Minibinder design against an aminoglycoside phosphotransferase domain-containing protein

Target, from Herpotrichiellaceae: MCRTTQAKKIITSLKAIPLRPQYHMENSPKFGLRRPLDGLTYKFHLEGGDAKESVYVRSDSAVKMIFDRDFGWSIWDDPDLSASRTLLGRVWDVPVINQGDRPPEGVWVSRKADKSYVYILEYLE

Starting binder, 75 residues: SEKEKKIEELAEGVKKGEYPLAELLVYAKNEAKNLKSKKAKERAIKLIKEAIKKVGYKSKASEFHAKEVIKLLKQ

A model of the two together, with the target as the first chain:
């Protein structure tokens, strides 16, 4: 039921619940997508998996990066990655056949509604 | 126009190395229909070509997209 940190402080004050100490999970952000125009950066954490079966999640949203058979490493808006998911973005210059076990660094382009954005994927550290 | 001014700003930023070429190409593609005059479209093409001359295509994908954008602007 209640499984959280600050928001559940009152409910769990006598039951300090530890379920997901986020800052102690070996899960610092792996990469960022930085907008060159204003520097805004979306950070992604490894949620699980290995190699091309890895799933990365954006820090404070359900947006995920996965390797798709048809699109390669790509960004999706469906938190459960169901059949109704929507492709949000892909790398600009790396064909799927040339992609490896992790999202390629470099230029990425997203599209949502009638607008596209350019990002630079950079591994952190 | 506002769109023309933005293209000029992006092209300058690309030539200075502040933005990737993709930034200019994506914007020009999305706004091609909103450049209402032939003169505005010709200016945009000139700015794109000048930026490419300065920084190069960088990749085959960028070259393909640049040619598609220029083709779109010529229509």
């Amino acid at each position: 039921m209640c499984r959280t940190t600050q928001a559940k402080k009152i409910i769990t004050s006598l039951k300090a619940i530890p379920l997901r100490p986020q800052y102690h999970m070996e899960n610092s952000p792996k990469f960022g997508l930085r907008r060159p125009l204003d520097g805004l950066t979306y950070k992604f954490h490894l949620e699980g998996g290995d190699a091309k079966e890895s799933v990365y999640v954006r820090s404070d949203s359900a947006v995920k990066m996965i390797f798709d058979r048809d699109f390669g490493w790509s960004i999706w808006d469906d938190p459960d990655l169901s059949a109704s998911r929507t492709l949000l973005g892909r790398v600009w210059d790396v064909p799927v056949i040339n992609q490896g076990d992790r999202p390629p660094e470099g230029v990425w382009v997203s599209r949502k509604a009638d607008k596209s954005y350019v990002y630079i994927l950079e591994y952190l550290e | 126009s506002e769109k023309e001014k933005k293209i000029e700003e992006l092209a300058e930023g690309v030539k200075k190395g502040e933005y990737p070429l993709a930034e200019l190409l994506v914007y020009a593609k999305n706004e091609a229909k909103n450049l209402k005059s032939k003169k505005a479209k010709e200016r945009a093409i000139k700015l794109i070509k000048e930026a490419i001359k300065k920084v190069g295509y960088k990749s085959k994908a960028s070259e393909f997209h640049a040619k598609e954008v220029i083709k779109l602007l010529k229509q």

The site on the target comprised strand residues Arg90, Val107, Val109 and Lys115 to Val118, with loop residues Trp92 to Pro95 and Asp114. The binder faced it with helices 2 and 4 and the loops preceding them. All structures and rankings here came from computation, and no affinity was measured.

Each mutant carried substitutions in the binder and was compared with the parent, the best design up to that point.

(1) The first mutant combined p.Glu23Val and p.His65Ile. Glu23, in helix 2, had lain against target Leu37 and Val118, and His65, in helix 4, against target Trp92. The mutant ranked worse. Both new side chains kept those partners and Val23 added target Pro36, but binder Pro20 lost Pro36 and Val26 lost target Val109. Local gains may have cost packing nearby.

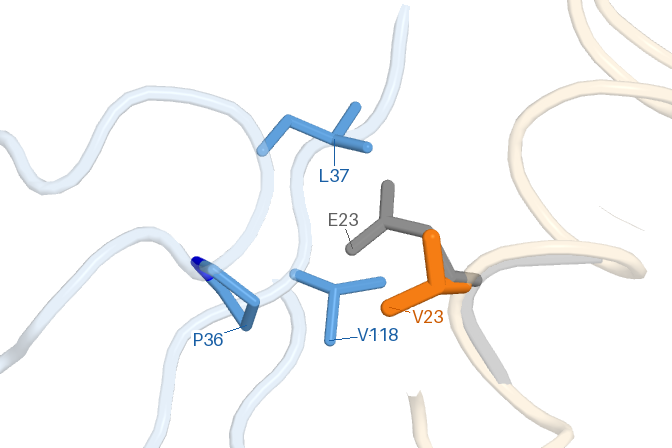
p.Glu23Val near target Pro36, Leu37 and Val118, with the old side chain gray, the new one orange and target residues blue. Only one of the repeated predictions is pictured each time, with dashes for its possible hydrogen bonds; the text follows the consensus of the predictions, so the two can differ.

(2) Next came p.Tyr19Met with p.Ala22Asn. Loop residue Tyr19 had touched target Pro36 and Leu37, while Ala22, in helix 2, met target Trp92 and Val118. This pair ranked far worse, and no reliable pose emerged. Burying a polar amide among hydrophobic groups could have been costly, as could losing the tyrosine ring.

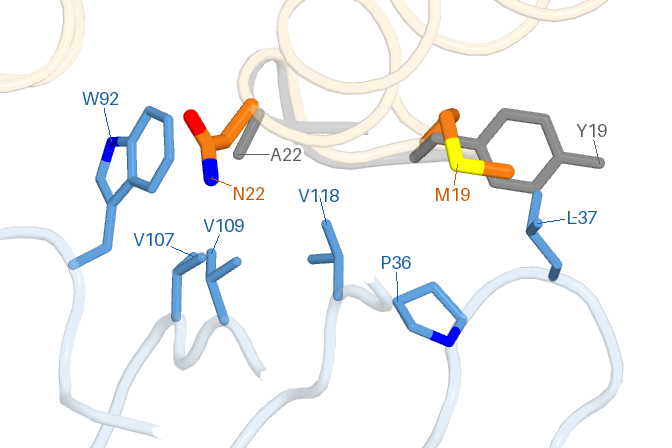
p.Tyr19Met and p.Ala22Asn laid onto the parent's pose, near target Pro36, Leu37, Trp92 and Val118.

(3) In helix 4, p.His65Tyr was paired with p.Glu68Ala. His65 had rested on target Trp92, and Glu68 had no lasting contact. The mutant ranked far better and became the parent. Tyr65 packed against target Trp92 and Val109 and hydrogen-bonded to Ser116, while Ala68 stayed clear. The pose shifted: binder Leu21 reached Trp92, Val26 reached target Tyr117 and Lys29 bonded to Ser116, as Tyr19 and Pro20 left the target's Pro36 loop. A longer, hydroxyl-tipped ring plausibly suited this mixed surface, although neither substitution was tested alone.

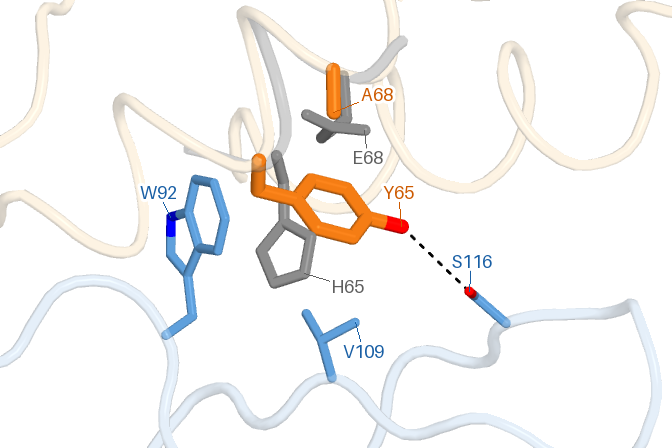
p.His65Tyr and p.Glu68Ala with target Trp92, Val109 and Ser116, the old binder laid onto the new pose.

(4) p.Pro20Lys and p.Val26Ile were tried together. Pro20, just before helix 2, had contacted target Val107, and Val26, within the helix, sat on target Val109 and Ser116 to Val118. The result ranked far worse, with no dependable pose. Isoleucine may have crowded a snug site, or lysine may have suited its nonpolar neighbor poorly.

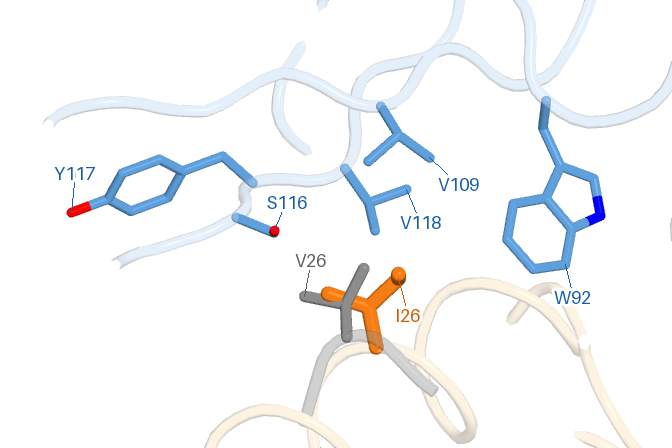
p.Val26Ile beside target Trp92, Val109 and Ser116 to Val118.

(5) This mutant joined p.Pro20Ile to p.Ala61Ile. Pro20 had packed on target Val107, whereas Ala61, in helix 4, only grazed target Arg90. The ranking hardly moved, and the parent was kept. Ile20 brushed target Trp92 and Val107, and Ile61 packed against target Phe71 and Arg90, but binder Ser59 lost a hydrogen bond to target Asp93. Gains and losses perhaps canceled.

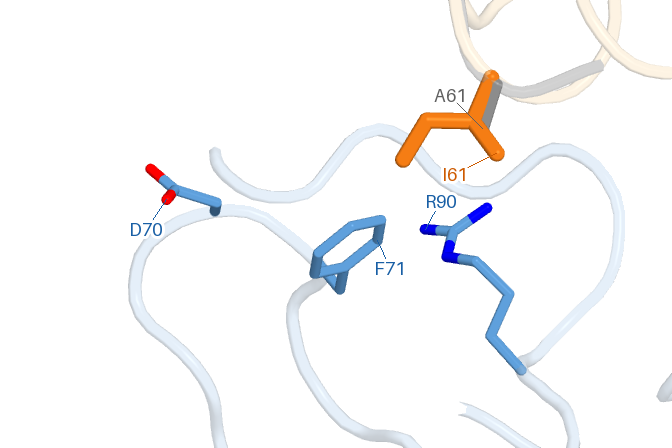
p.Ala61Ile near target Asp70, Phe71 and Arg90, the old binder laid onto the new pose.

(6) p.Leu21Asp replaced a helix 2 leucine that had leaned on target Trp92. It ranked far worse. Asp21 still touched Trp92 and even hydrogen-bonded to it, but lay close to target Asp93, and binder Ser62 lost a bond to that residue's backbone. Charge repulsion and the loss of a hydrophobic side chain probably outweighed the new bond.

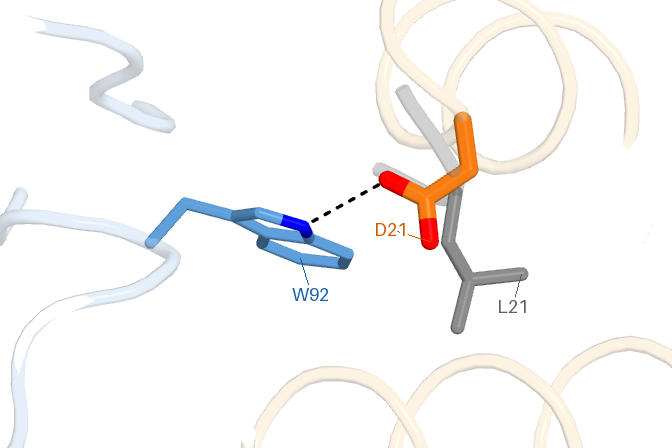
p.Leu21Asp beside target Trp92.

(7) p.Ala61Val enlarged the alanine that had skimmed target Arg90. The mutant ranked far worse. Val61 met target Trp92, while binder Leu21 lost that ring and Lys58 and Ser59 lost contacts with target Asp93. Isoleucine, tolerated in mutant 5 alongside another substitution, had met Phe71 and Arg90 instead, so where the bulk lay may have mattered more than its size.

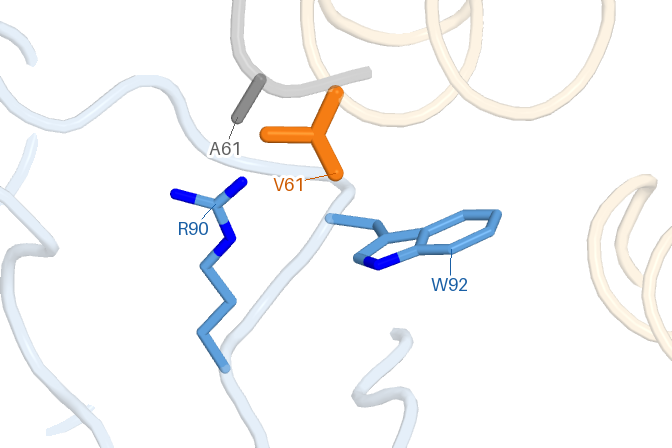
p.Ala61Val with target Arg90 and Trp92.

(8) Both p.Glu23Ala and p.Leu25Ile fell in helix 2. Glu23 had made only glancing contact with target Val118, and Leu25 had packed against target Trp92. Together they ranked far worse, and the binder could not be placed with confidence. Isoleucine branches closer to the backbone and may have fitted the ring poorly, but the two effects were not separated.

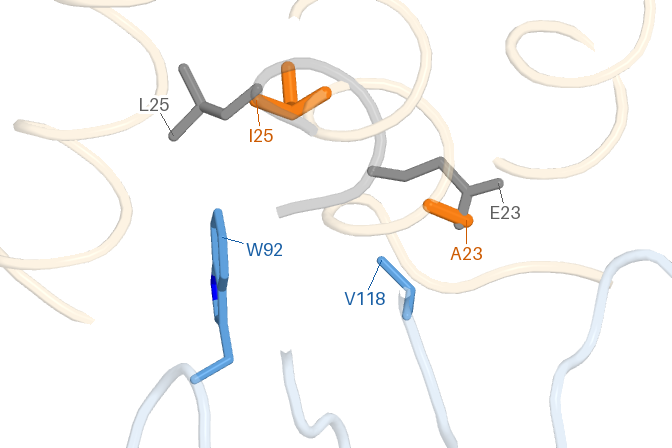
p.Glu23Ala and p.Leu25Ile near target Trp92 and Val118.

(9) p.Tyr57Met altered the loop before helix 4, where tyrosine had scarcely reached target Asp93. This mutant ranked better and was carried forward as the parent. Met57 packed against both Trp92 and Asp93 of the target. Its flexible, nonpolar chain apparently settled where the rigid ring had not.

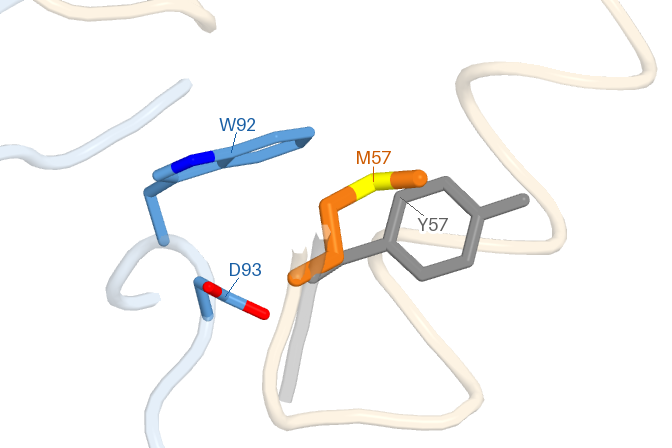
p.Tyr57Met with target Trp92 and Asp93.

(10) In the same loop, p.Lys58Leu replaced a lysine that had touched target Asp93 and Pro95 and bonded to Asp93 through its backbone. The substitution ranked far worse. Leu58 made no persistent contact, and binder Met57 lost target Trp92, Val26 lost Tyr117, and Lys29 lost Ser116. A purely hydrophobic side chain seemed ill suited beside the acidic target loop.

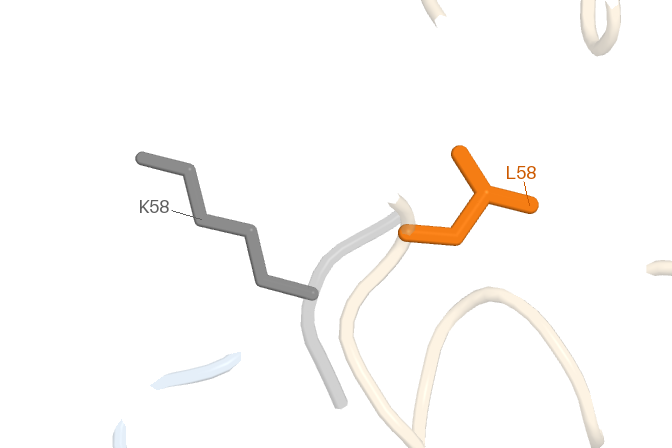
p.Lys58Leu, the old binder laid onto the new pose, with no target residue near enough to draw.

(11) p.Met57His accompanied p.Lys58Gly. The old pair had covered target Trp92, Asp93 and Pro95. This mutant ranked far worse. Neither new residue held the target, and the pose moved: binder Tyr19 and Glu23 met target Leu37, while Leu21 and Leu25 left Trp92. The loop had probably helped hold helix 2 in position.

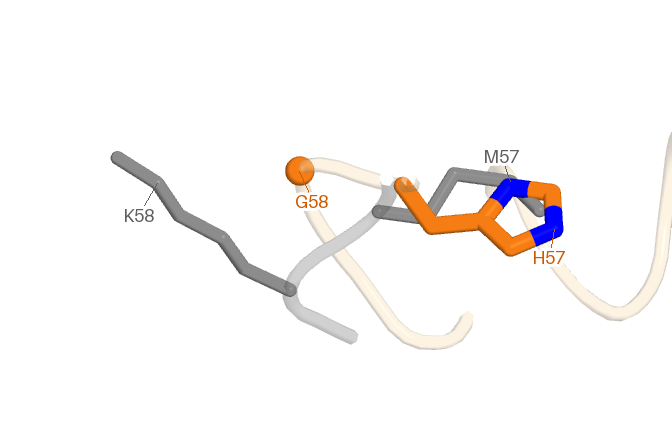
p.Met57His and p.Lys58Gly, the old binder laid onto the new pose, with no target residue in drawing range.

(12) p.Pro20Ala came with p.Ala22Leu. Pro20 had rested on target Val107 and Ala22 on target Trp92. The combination ranked worse. Leu22 spread over target Trp92, Val107, Val109 and Val118, but Ala20 only brushed Val107, binder Leu21 lost Trp92, and Val26 lost Val109 and Tyr117. The larger side chain may have propped its neighbors away.

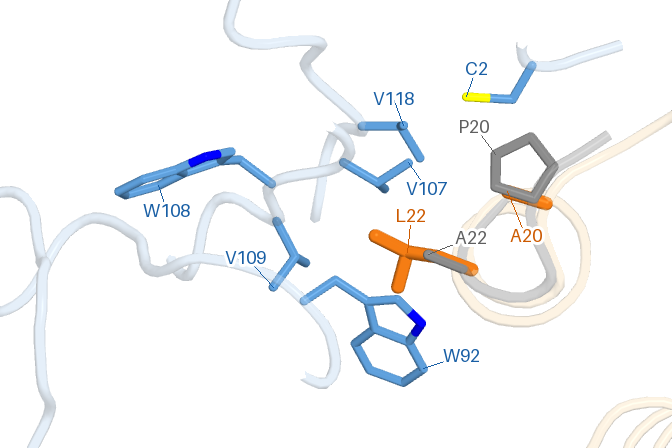
p.Pro20Ala and p.Ala22Leu near target Trp92, Val107, Val109 and Val118.

(13) p.Met57Lys exchanged the methionine lying against target Trp92 and Asp93. It ranked far worse and yielded no trustworthy pose. Although lysine could in principle pair with Asp93, this position appeared to favor flexible, uncharged packing.

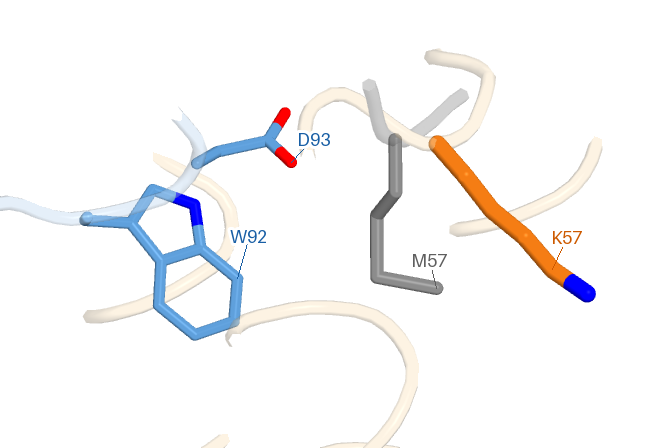
p.Met57Lys laid onto the parent's pose, with target Trp92 and Asp93.

(14) p.Pro20Gln was combined with p.Lys29Ile. Pro20 had touched target Val107, and Lys29, in helix 2, had hydrogen-bonded to target Ser116 and the Asp114 backbone. The mutant ranked far worse, leaving the pose uncertain. Isoleucine's side chain could not make those bonds, though glutamine may have shared the blame.

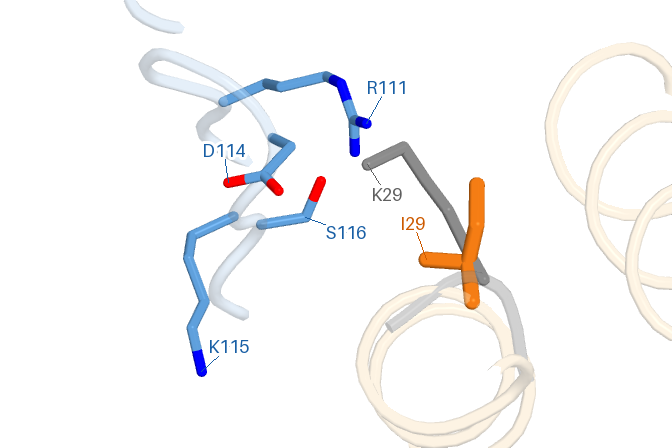
p.Lys29Ile near target Arg111 and Asp114 to Ser116.

(15) p.Asn30Asp changed a helix 2 residue that had packed on target Lys115 and bonded to the Ser116 backbone. It ranked worse. Asp30 kept that bond, added another to Ser116 and formed a salt bridge with target Arg111. However, binder Leu21, Val26 and Lys29 lost target Trp92, Tyr117 and Asp114, respectively, suggesting that the new pairing pulled the helix slightly out of place.

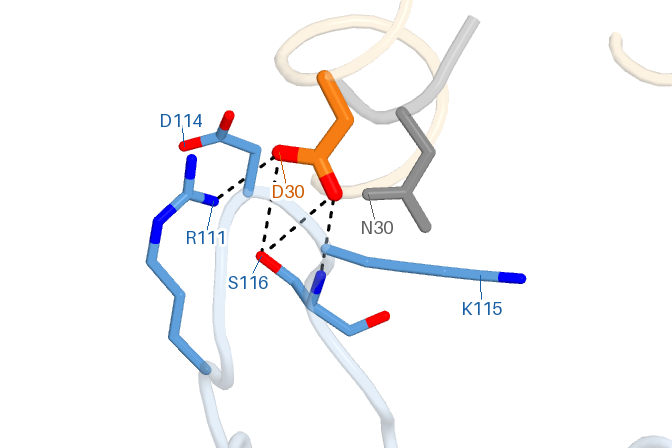
p.Asn30Asp with target Arg111 and Asp114 to Ser116.

(16) p.Leu25Phe put a ring where leucine had met target Trp92. The mutant ranked worse. Phe25 still packed there and binder Glu23 gained target Val118, but binder Leu21 and Met57 both lost Trp92. The ring probably crowded them out.

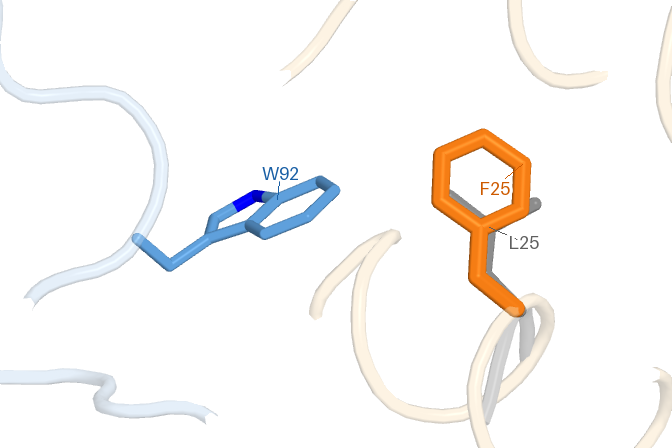
p.Leu25Phe against target Trp92.

(17) p.Leu21Lys replaced the leucine resting on target Trp92. This ranked far worse. Lys21 formed a salt bridge with target Asp93 but no longer packed on the tryptophan. Since both charges had fared badly here, hydrophobic contact seemed to be what mattered.

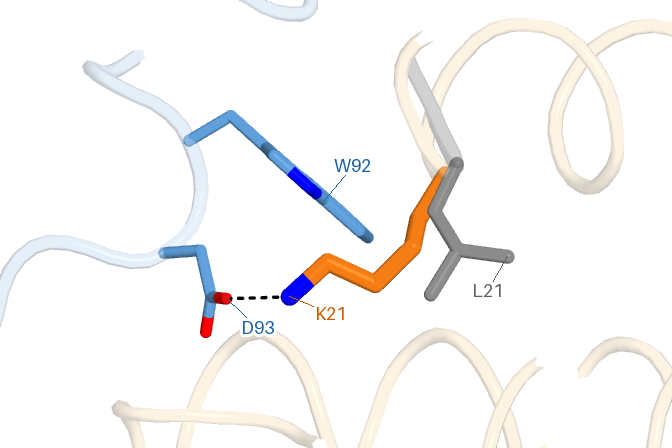
p.Leu21Lys with target Trp92 and Asp93.

(18) p.Lys58Asn shortened the loop residue that had contacted target Asp93 and Pro95. It ranked about level with the parent, which was retained. Asn58 kept the backbone bond to Asp93 and added a side-chain bond, though it lost Pro95 and binder Met57 lost target Trp92. Set beside leucine and glycine, this suggested that a polar side chain sufficed without a positive charge.

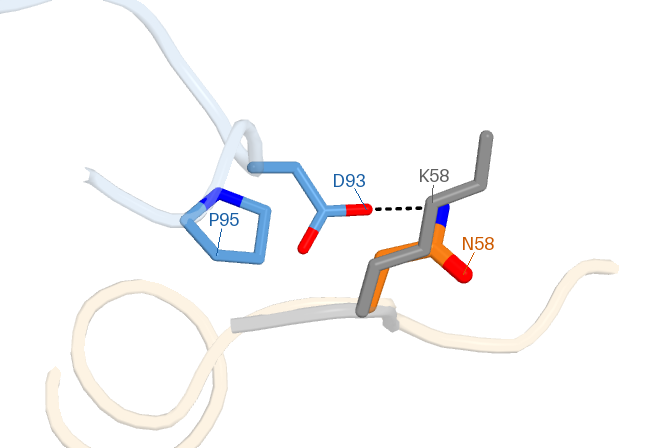
p.Lys58Asn with target Asp93 and Pro95.

The best design was mutant 9, carrying p.Tyr57Met, p.His65Tyr and p.Glu68Ala. It ranked far better than the starting binder, and its interface was predicted with confidence.

Final sequence: SEKEKKIEELAEGVKKGEYPLAELLVYAKNEAKNLKSKKAKERAIKLIKEAIKKVGMKSKASEFYAKAVIKLLKQ

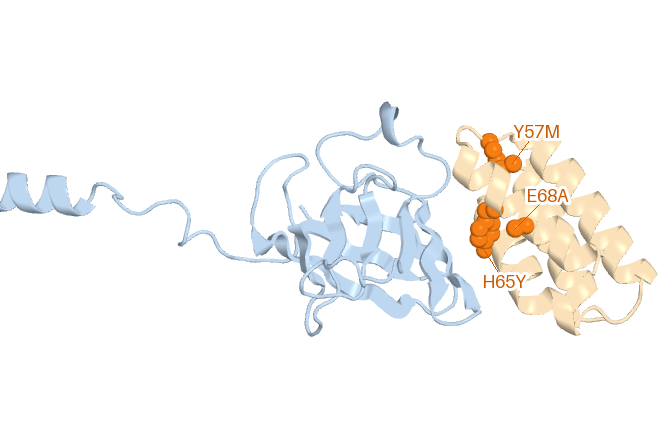
The final complex, with the target pale blue, the binder pale orange and side chains differing from the start as orange spheres.

The predictions favored a close-fitting shell around target Trp92: leucines at binder positions 21 and 25, a small alanine at 22, flexible methionine at 57, and tyrosine at 65, which also reached target Val109 and Ser116. Binder Pro20 and Val26 supplied compact nonpolar packing on the target strands. Polar residues held the edges, with binder Lys29 and Asn30 bonding to the target's Asp114 to Ser116 stretch, and Ser59, Ser62 and lysine or asparagine at 58 engaging target Asp93.

They disfavored charge at binder positions 21, 30 and 57 in the forms tested, leucine at 58, valine at 61 and phenylalanine at 25. A new salt bridge or extra packing did not pay when it came at the expense of existing contacts around the target's Trp92 and Asp93.